# Substitutions in a nanobody directed at a putative glycosyl transferase

The target is a putative group 2 family glycosyl transferase from Lactobacillales.

Target sequence: MKISIIMGIHNGEKRFETAVQSIFNQTYDNWEFIICDDASTDKTFEKLQGLYGQDSRFILLKNEKNVGLSATLNRCIEASSGEFIARMDDDDICYPERFERQVDYLFHHPEIDFVSSSIDIFDGEVVVGTRILLDFPSKKDLIWNSPFVHPVTMFRRDALLKVGGYRVSPETVRGQDYDLFMRLYSCEKKGGNILEPLFRYTIDQNTMKRRTFKARIGEMIIRYKGYRAMKVPFYNYVFIFKPLVAHLVTLVKRR

Starting nanobody, numbered sequentially along the chain: QVQLVESGGGLVQAGDSLRLSCAASGRTFDIYAIAWFRQAPGKEREFVAAISWFGGEQYYADSVRGRFTISKDNAKNTVNLRMNSLKSEDTAIYYCAADTEDPLFEVVFPDLFDYWGQGTQVTVSS

Computed backbone of the complex, before any changes:
């Protein structure tokens, strides 16, 4: 069974080689790699073409303007031909057994439509910790927050197509993954997690910034739409306001 | 406000087990995650383990993974750290901290936590 790896990249000329090398190191070798450059202003696309342009396993795409990750990944999905879609970011590392383990998982769990894994958290120098996920998250687990790690998720292609891929909207500039997972569950698709870390996730100073008020409003909209689609009980709608409460606490502390 | 009280520290022998507890009170709905940090004399505070408040996802530093287990008692609003196979290098003051922002990226960096307990001493003798 073929894996279509999808990567959106913007100004990643110094990062993507290590990420792509981790794909070459996979024990599972039946893959194609779809990389869409989202209007980089550095030498990202030139370098991609030079390194991989002659490799038939690669499909290199370029957006004429910066359209954002959701739209960029949708373009990758459209170009895909594999039975599975695997996410990959340009600054992370897949451990060698990731694809073999995720394909085997989906083969032995025909009722599961996508799978992520626990991750190691890398600060650029060392692994600082490991995030351990729940085995089989339910709708209830999605009410609180996303119980999956998007950049290490493998989907059945048909499940992604059924929900129409990523939703492109002002509120999904951030949180496109949480939106997608709730829409999948609203269509009776189910996810699982491999508890062993299969992925090294890179964090940096930009991910340490506090969320803006606009981003928190966006998350509230995502929660409302997701909860409605999943038909959650009315008393769970209190969690829609969690991002606003967190923002107000931050403002009070800064005074 | 969120208030955190640690308990369960003490003196133990290498190889022993110990359980720390962190009781949270106040506006606990604001909490995203509870973390344990530790500080040995002359060193900076380092991340030990964290748990998401509502979801129960667990985070561990490499130095303690496989030996320490973090859990939450929802009835008591208490987070427990079970420390097995203790080593002399585990000797430190252990602090409970609460994060009221998104927990994924902030649980490993102590300067981003909003609320802190007073700390409890753990001493492991050989």
């Amino acid at each position: 069974m073929k894996i279509s790896i999808i990567m959106g990249i913007h100004n990643g000329e110094k990062r993507f080689e290590t990420a792509v090398q981790s794909i070459f190191n996979q024990t599972y070798d039946n893959w194609e790699f779809i990389i869409c450059d989202d209007a980089s202003t550095d030498k990202t696309f030139e370098k991609l073409q030079g390194l991989y342009g002659q490799d038939s396993r690669f499909i290199l795409l370029k957006n004429e303007k910066n359209v954002g990750l959701s739209a960029t990944l949708n373009r990758c999905i459209e170009a895909s031909s594999g039975e599975f879609i695997a996410r990959m970011d340009d600054d992370d590392i897949c451990y060698p057994e990731r694809f073999e383990r995720q394909v085997d998982y989906l083969f032995h769990h025909p009722e599961i439509d996508f799978v992520s894994s626990s991750i190691d958290i890398f600060d650029g120098e060392v692994v600082v910790g490991t995030r351990i996920l729940l085995d089989f998250p339910s709708k209830k687990d999605l009410i609180w927050n996303s119980p999956f790690v998007h950049p290490v998720t493998m989907f059945r292609r048909d499940a992604l197509l059924k929900v129409g891929g990523y939703r492109v909207s002002p509120e999904t500039v951030r949180g496109q993954d949480y939106d997608l997972f709730m829409r999948l569950y609203s269509c009776e698709k189910k996810g699982g997690n491999i508890l062993e870390p299969l992925f090294r996730y890179t964090i940096d100073q930009n991910t340490m910034k506090r969320r803006t008020f606009k981003a928190r409003i966006g998350e509230m909209i995502i929660r409302y739409k997701g909860y409605r689609a999943m038909k959650v009980p009315f008393y769970n709608y209190v969690f829609i306001f969690k991002p606003l409460v967190a923002h107000l606490v931050t403002l009070v502390k800064r005074r | 406000q969120v208030q955190l009280v640690e308990s369960g520290g003490g003196l133990v022998q290498a190889g022993d087990s110990l359980r720390l507890s962190c009781a949270a009170s106040g506006r606990t709905f604001d909490i995203y995650a509870i973390a344990w940090f530790r500080q040995a004399p002359g060193k900076e505070r380092e991340f030990v383990a964290a748990i998401s408040w509502f979801g129960g996802e667990q985070y561990y530093a490499d130095s303690v993974r496989g030996r320490f287990t973090i859990s939450k008692d929802n009835a008591k609003n208490t987070v427990n750290l079970r420390m097995n196979s203790l080593k002399s290098e585990d000797t430190a003051i252990y602090y409970c901290a609460a994060d009221t922002e998104d927990p994924l990226f902030e649980v490993v960096f102590p300067d981003l936590f909003d609320y802190w307990g007073q700390g409890t001493q753990v001493t492991v003798s050989s």

All structures and binding outcomes here are computed predictions, not measurements.

## CDR3 and the target's helices

The first trial makes L112Y in the binder's CDR3, where Leu112 rests against target Met208. The model predicts greatly improved binding, and the substitution is carried forward. Tyr112 still lies on Met208. Elsewhere, binder Tyr32 and Tyr59 gain packing against target Ala246 and Ile121, respectively, while binder Thr100 loses a hydrogen bond to target Lys253. The larger ring may seat the binder better, although its own contacts do not explain so large a gain.

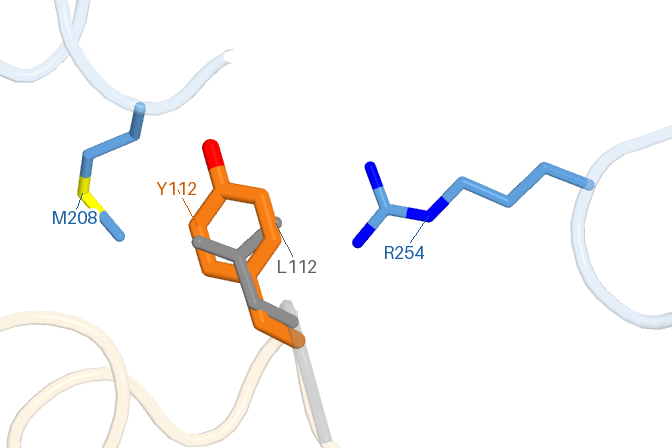
L112Y beside target Met208 and Arg254, with the old side chain gray, the new one orange and target residues blue. Each close-up shows one of several predicted models, with close polar atoms joined by dashes; some don't hold up in repeat predictions, and the text doesn't count them.

The next trial pairs E101L with L104F. Binder Glu101 packs against and hydrogen-bonds to target Thr250, while binder Leu104 has no stable partner. This variant is predicted to engage the target less tightly than the best design so far. Leu101 meets target Val249 instead, and Phe104 finds no lasting contact. The lost hydrogen bond is a plausible cause, but the two substitutions are not tested separately.

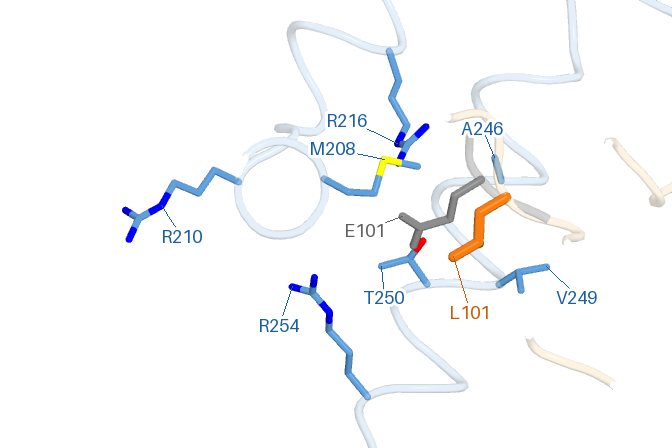
E101L with target residues including Arg216, Val249 and Thr250.

## CDR2 near target Trp144 and Arg131

S52L and Y59M change binder Ser52, which lies against target Trp144, and binder Tyr59, which contacts target Ile121 and Arg131. If both are made, binding is likely to be poorer than for the best design so far. Met59 keeps the tyrosine's partners and adds target Thr130, but Leu52 leaves Trp144 and only grazes target Asn145. Either added bulk at 52 or the missing ring at 59 could be responsible.

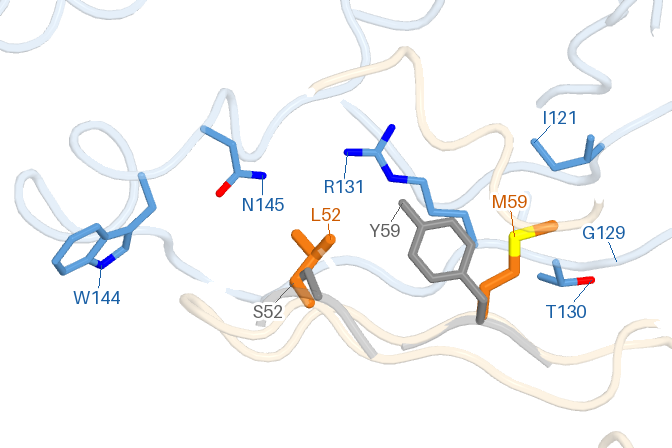
S52L and Y59M with target residues including Ile121, Arg131, Trp144 and Asn145.

Here S52D is examined alone, placing a small acidic side chain where the serine meets target Trp144. Predicted binding is essentially unaffected, and the best design so far keeps its serine. Asp52 makes only slight contact with Trp144, suggesting that close packing from this position is dispensable in this design.

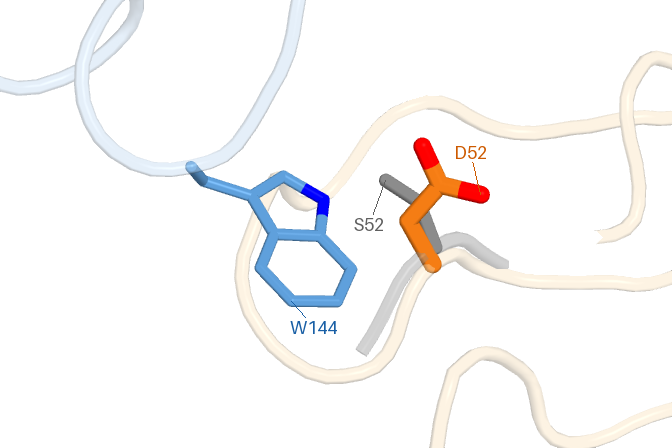
S52D beside target Trp144.

## Polar and nonpolar contacts of CDR3 and CDR2

E101H and F105I replace the binder glutamate that bonds to target Thr250 and the phenylalanine that rests on target Ile203. Together they keep computed binding about steady, and neither is retained. His101 preserves the Thr250 hydrogen bond, packs against target Val249 and Lys253, and forms a backbone hydrogen bond with target Arg216. Ile105 reaches target Ile121 and Tyr201 as well as Ile203. Binder Phe29 loses contacts, which may offset these additions.

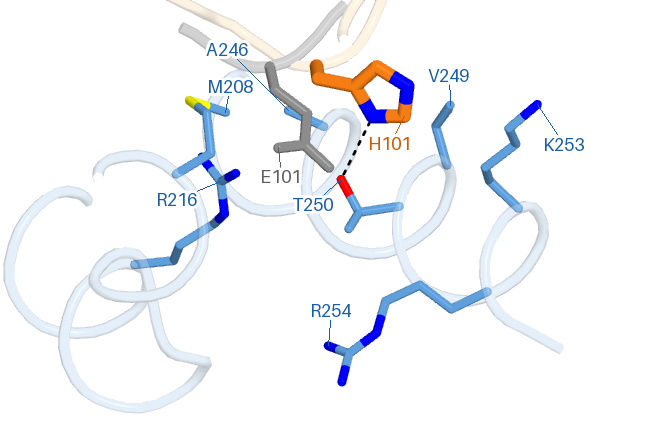
E101H with target residues including Arg216, Val249, Thr250 and Lys253.

D114E lengthens binder Asp114, which packs against target Lys253 and forms a salt bridge with it. The model reports impaired binding relative to the best design so far. Glu114 still touches the lysine but loses the salt bridge. The charge is unchanged, so the extra methylene probably puts the carboxylate out of position.

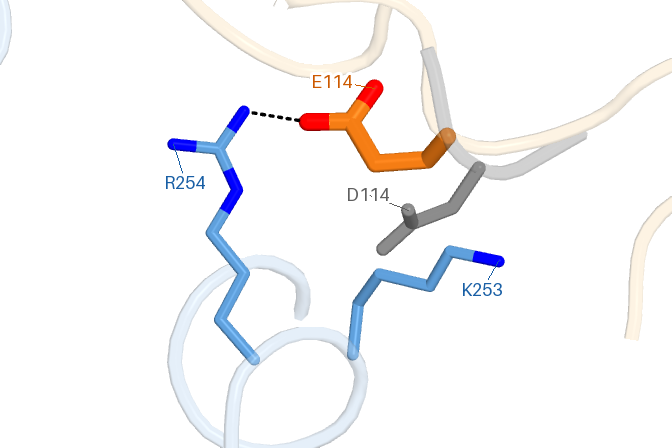
D114E beside target Lys253 and Arg254.

In CDR2, G55Y puts an aromatic ring where binder Gly55 just brushes target Leu134 and Trp144. The binder bearing it is predicted to engage the target far less tightly than the best design so far. The model cannot place this variant reliably, so no new contacts can be assigned. Tyrosine may be too large for the site, or may disfavor a backbone shape that glycine allows.

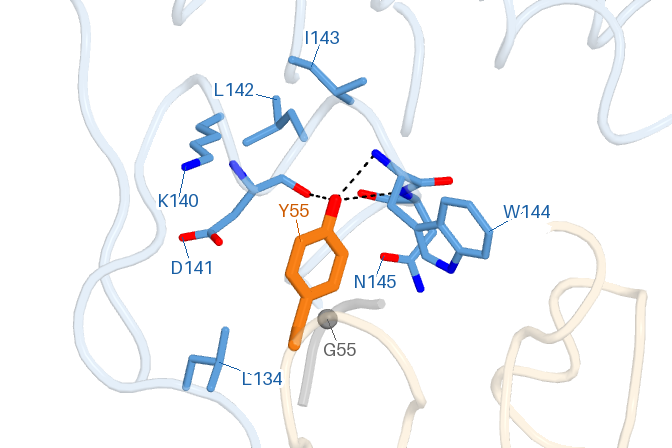
G55Y with target residues including Leu134, Asp141 and Trp144.

F105L removes the CDR3 ring that lies on target Ile203. If it is made, binding is likely to be comparable, and the best design so far stands. Leu105 touches target Ile119, Ile121, Arg131, Tyr201 and Ile203. Together with the isoleucine variant, this suggests that the position accepts several hydrophobic shapes, and that a wider set of contacts need not bring a gain.

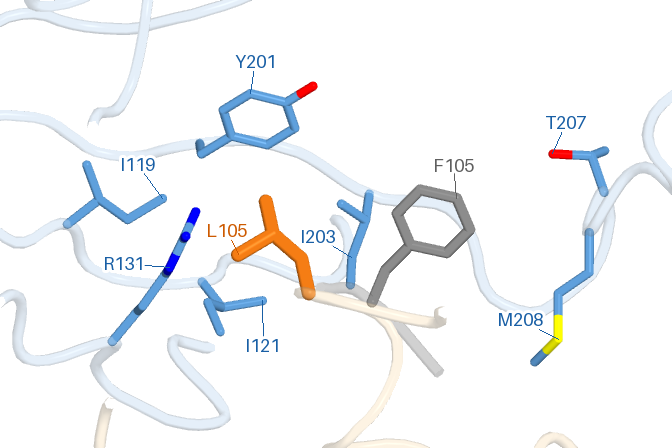
F105L with target residues including Ile119, Ile121, Tyr201 and Ile203.

The following trial examines F109N, at another binder phenylalanine resting on target Ile203. Modelled binding is diminished by it. Asn109 loses that packing and only skims target Gln205, while binder Tyr32 parts from target Lys242 and Ala246. A small polar amide is probably a poor replacement for a ring covering a nonpolar side chain.

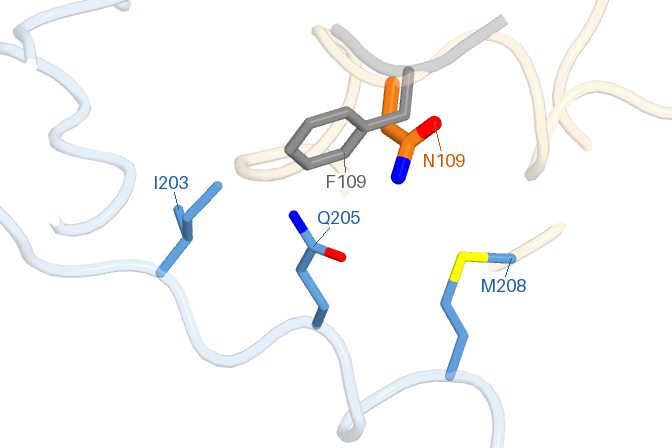
F109N beside target Ile203, Gln205 and Met208.

D114N keeps the size of binder Asp114 but removes the charge that pairs with target Lys253. Here the substitution lowers predicted binding against the best design so far. Asn114 has no salt bridge and hardly reaches the lysine. With D114E, this implies that the position needs both a negative charge and the short reach of aspartate.

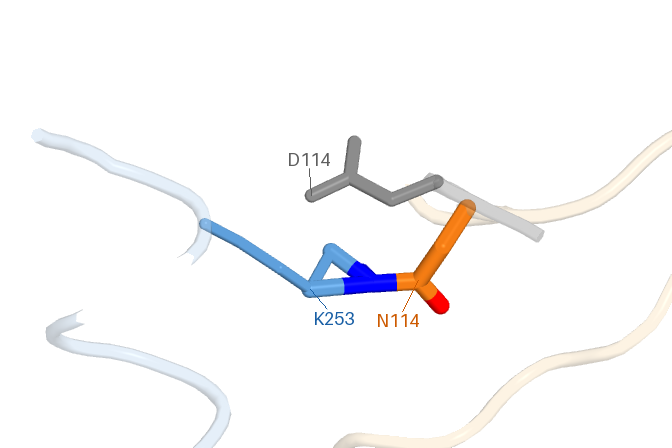
D114N beside target Lys253.

E101W introduces a bulky indole where binder Glu101 hydrogen-bonds to target Thr250. The model indicates weaker binding than for the best design so far. Trp101 lies against target Met208, Arg211 and Thr250, but the hydrogen bond is gone. Both variants that lose this bond fare worse, whereas the histidine variant keeps it and holds level, so a polar contact may matter more here than extra packing.

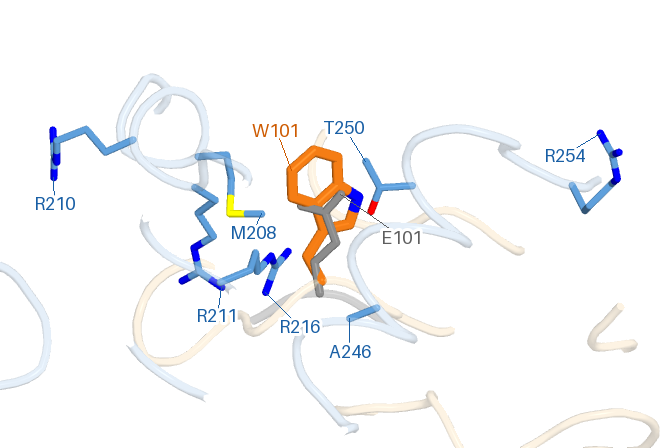
E101W with target residues including Met208, Arg211 and Thr250.

## CDR2 along the target's strands and Trp144

Y59H shrinks the ring of binder Tyr59, which spans target Ile121 and Arg131. The resulting binder is predicted to hold the target far less tightly than the best design so far. His59 keeps Arg131 but loses Ile121, and binder Tyr32 loses target Ala246. The smaller, more polar ring probably covers these strands less well. Reaching Ile121 may not be enough, since the methionine variant does so and also falls behind, albeit alongside S52L.

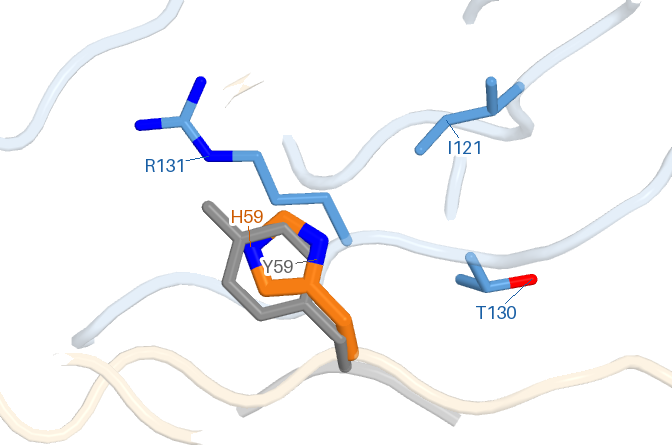
Y59H beside target Ile121, Thr130 and Arg131.

S52D is next combined with G55N. Binder Ser52 rests on target Trp144, and binder Gly55 lightly touches both that residue and target Leu134. With this pair, binding is likely to be better, and both substitutions join L112Y in the best design so far. Asp52 hydrogen-bonds to Trp144 and Asn55 packs against it. Binder Glu57 gains contact with Leu134, while binder Phe29 loses target Val238 and Lys242.

Because S52D alone changes little, the gain appears to need Asn55, by itself or in cooperation with Asp52. Asparagine is smaller than tyrosine and more readily adopts glycine-like backbone shapes, which could explain their different outcomes.

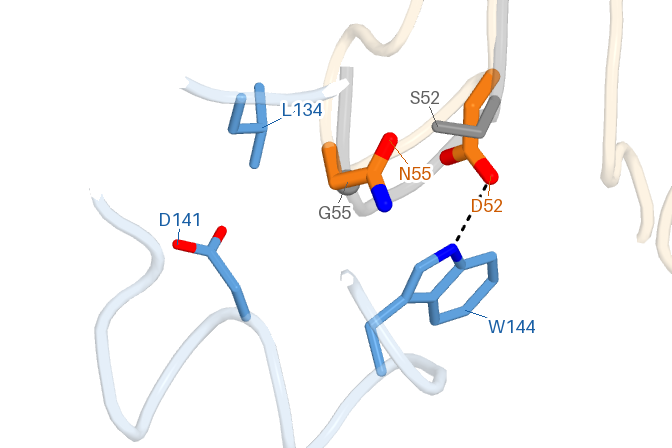
S52D and G55N beside target Leu134, Asp141 and Trp144.

Here Q58T is examined, at a binder residue whose backbone hydrogen-bonds to the backbone of target Ile132. Computed binding is largely unaffected, and the substitution is not kept. Thr58 makes the same bond, and binder Phe105 gains contact with target Ile121. A main-chain pairing presumably depends little on which of these side chains is present.

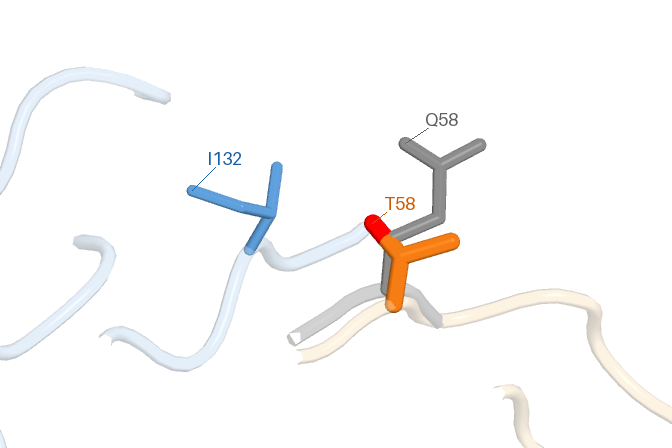
Q58T beside target Ile132.

## CDR3 near target Met208

E106A trims binder Glu106, which makes only glancing contact with target Met208. It raises predicted binding over the best design so far and is carried forward. Ala106 has no persistent target contact, but the binder shifts its pose. Binder Tyr32 now packs against and hydrogen-bonds to target Asn145, and framework Asp62 pairs its backbone with target Val128. Binder Tyr59 and Val108 lose target Ile121, and Val108 also leaves Val128. Removing an unpaired charge may permit a better overall fit, an indirect effect that the contacts cannot confirm.

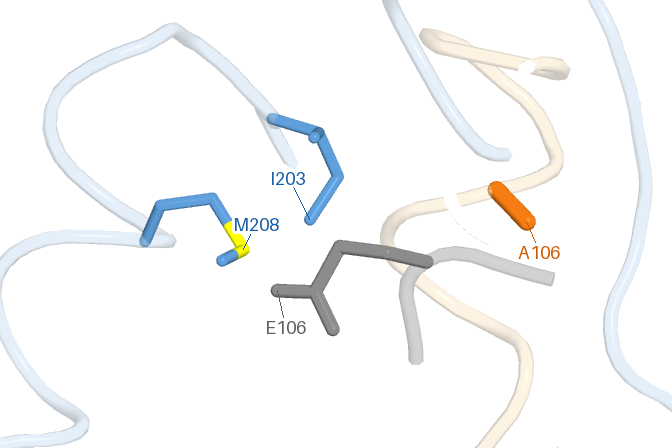
E106A beside target Ile203 and Met208.

## The whole interface

The best design overall carries S52D, G55N, E106A and L112Y. It is predicted to bind far better than the starting nanobody, and its interface is modelled with confidence.

Final sequence: QVQLVESGGGLVQAGDSLRLSCAASGRTFDIYAIAWFRQAPGKEREFVAAIDWFNGEQYYADSVRGRFTISKDNAKNTVNLRMNSLKSEDTAIYYCAADTEDPLFAVVFPDYFDYWGQGTQVTVSS

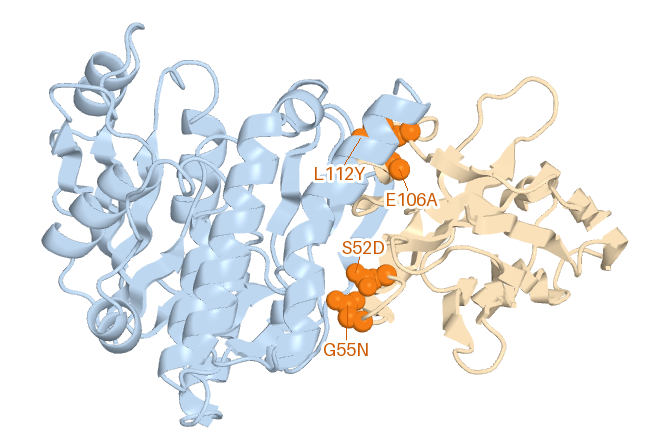
The final complex, with the target pale blue, the binder pale orange and the side chains that differ from the start as orange spheres.

Around target Trp144 and Asn145, the predictions favor compact polar side chains at binder positions 52 and 55, flanked by the aromatic Tyr32 and Phe54. In the final model, Asp52 hydrogen-bonds to both target residues, and Asn55 lies against target Leu134 and Trp144. Along the target's strands, they favor tyrosine at binder position 59, against target Arg131. Binder residues 58, 60 and 62 supply backbone pairing, and binder Glu57 and Arg65 form salt bridges with target Arg131 and Asp120, respectively, although no trial tests these bridges.

In CDR3, the predictions favor tyrosine at 112 against target Met208, phenylalanine at 109 against target Ile203, and alanine over glutamate at 106. Position 114 is best served by aspartate, which in the final pose still touches target Lys253 but forms its salt bridge with target Arg255. Position 101 appears to prefer a side chain that makes a polar contact, with its glutamate finally pairing with target Arg216, while 105 tolerates several hydrophobic residues.

The predictions argue against bulky aromatics at binder positions 55 and 101, histidine at 59, a small polar residue at 109, and lengthening or neutralizing Asp114. The pairs S52L with Y59M and E101L with L104F are also disfavored, though the share of each substitution is unresolved.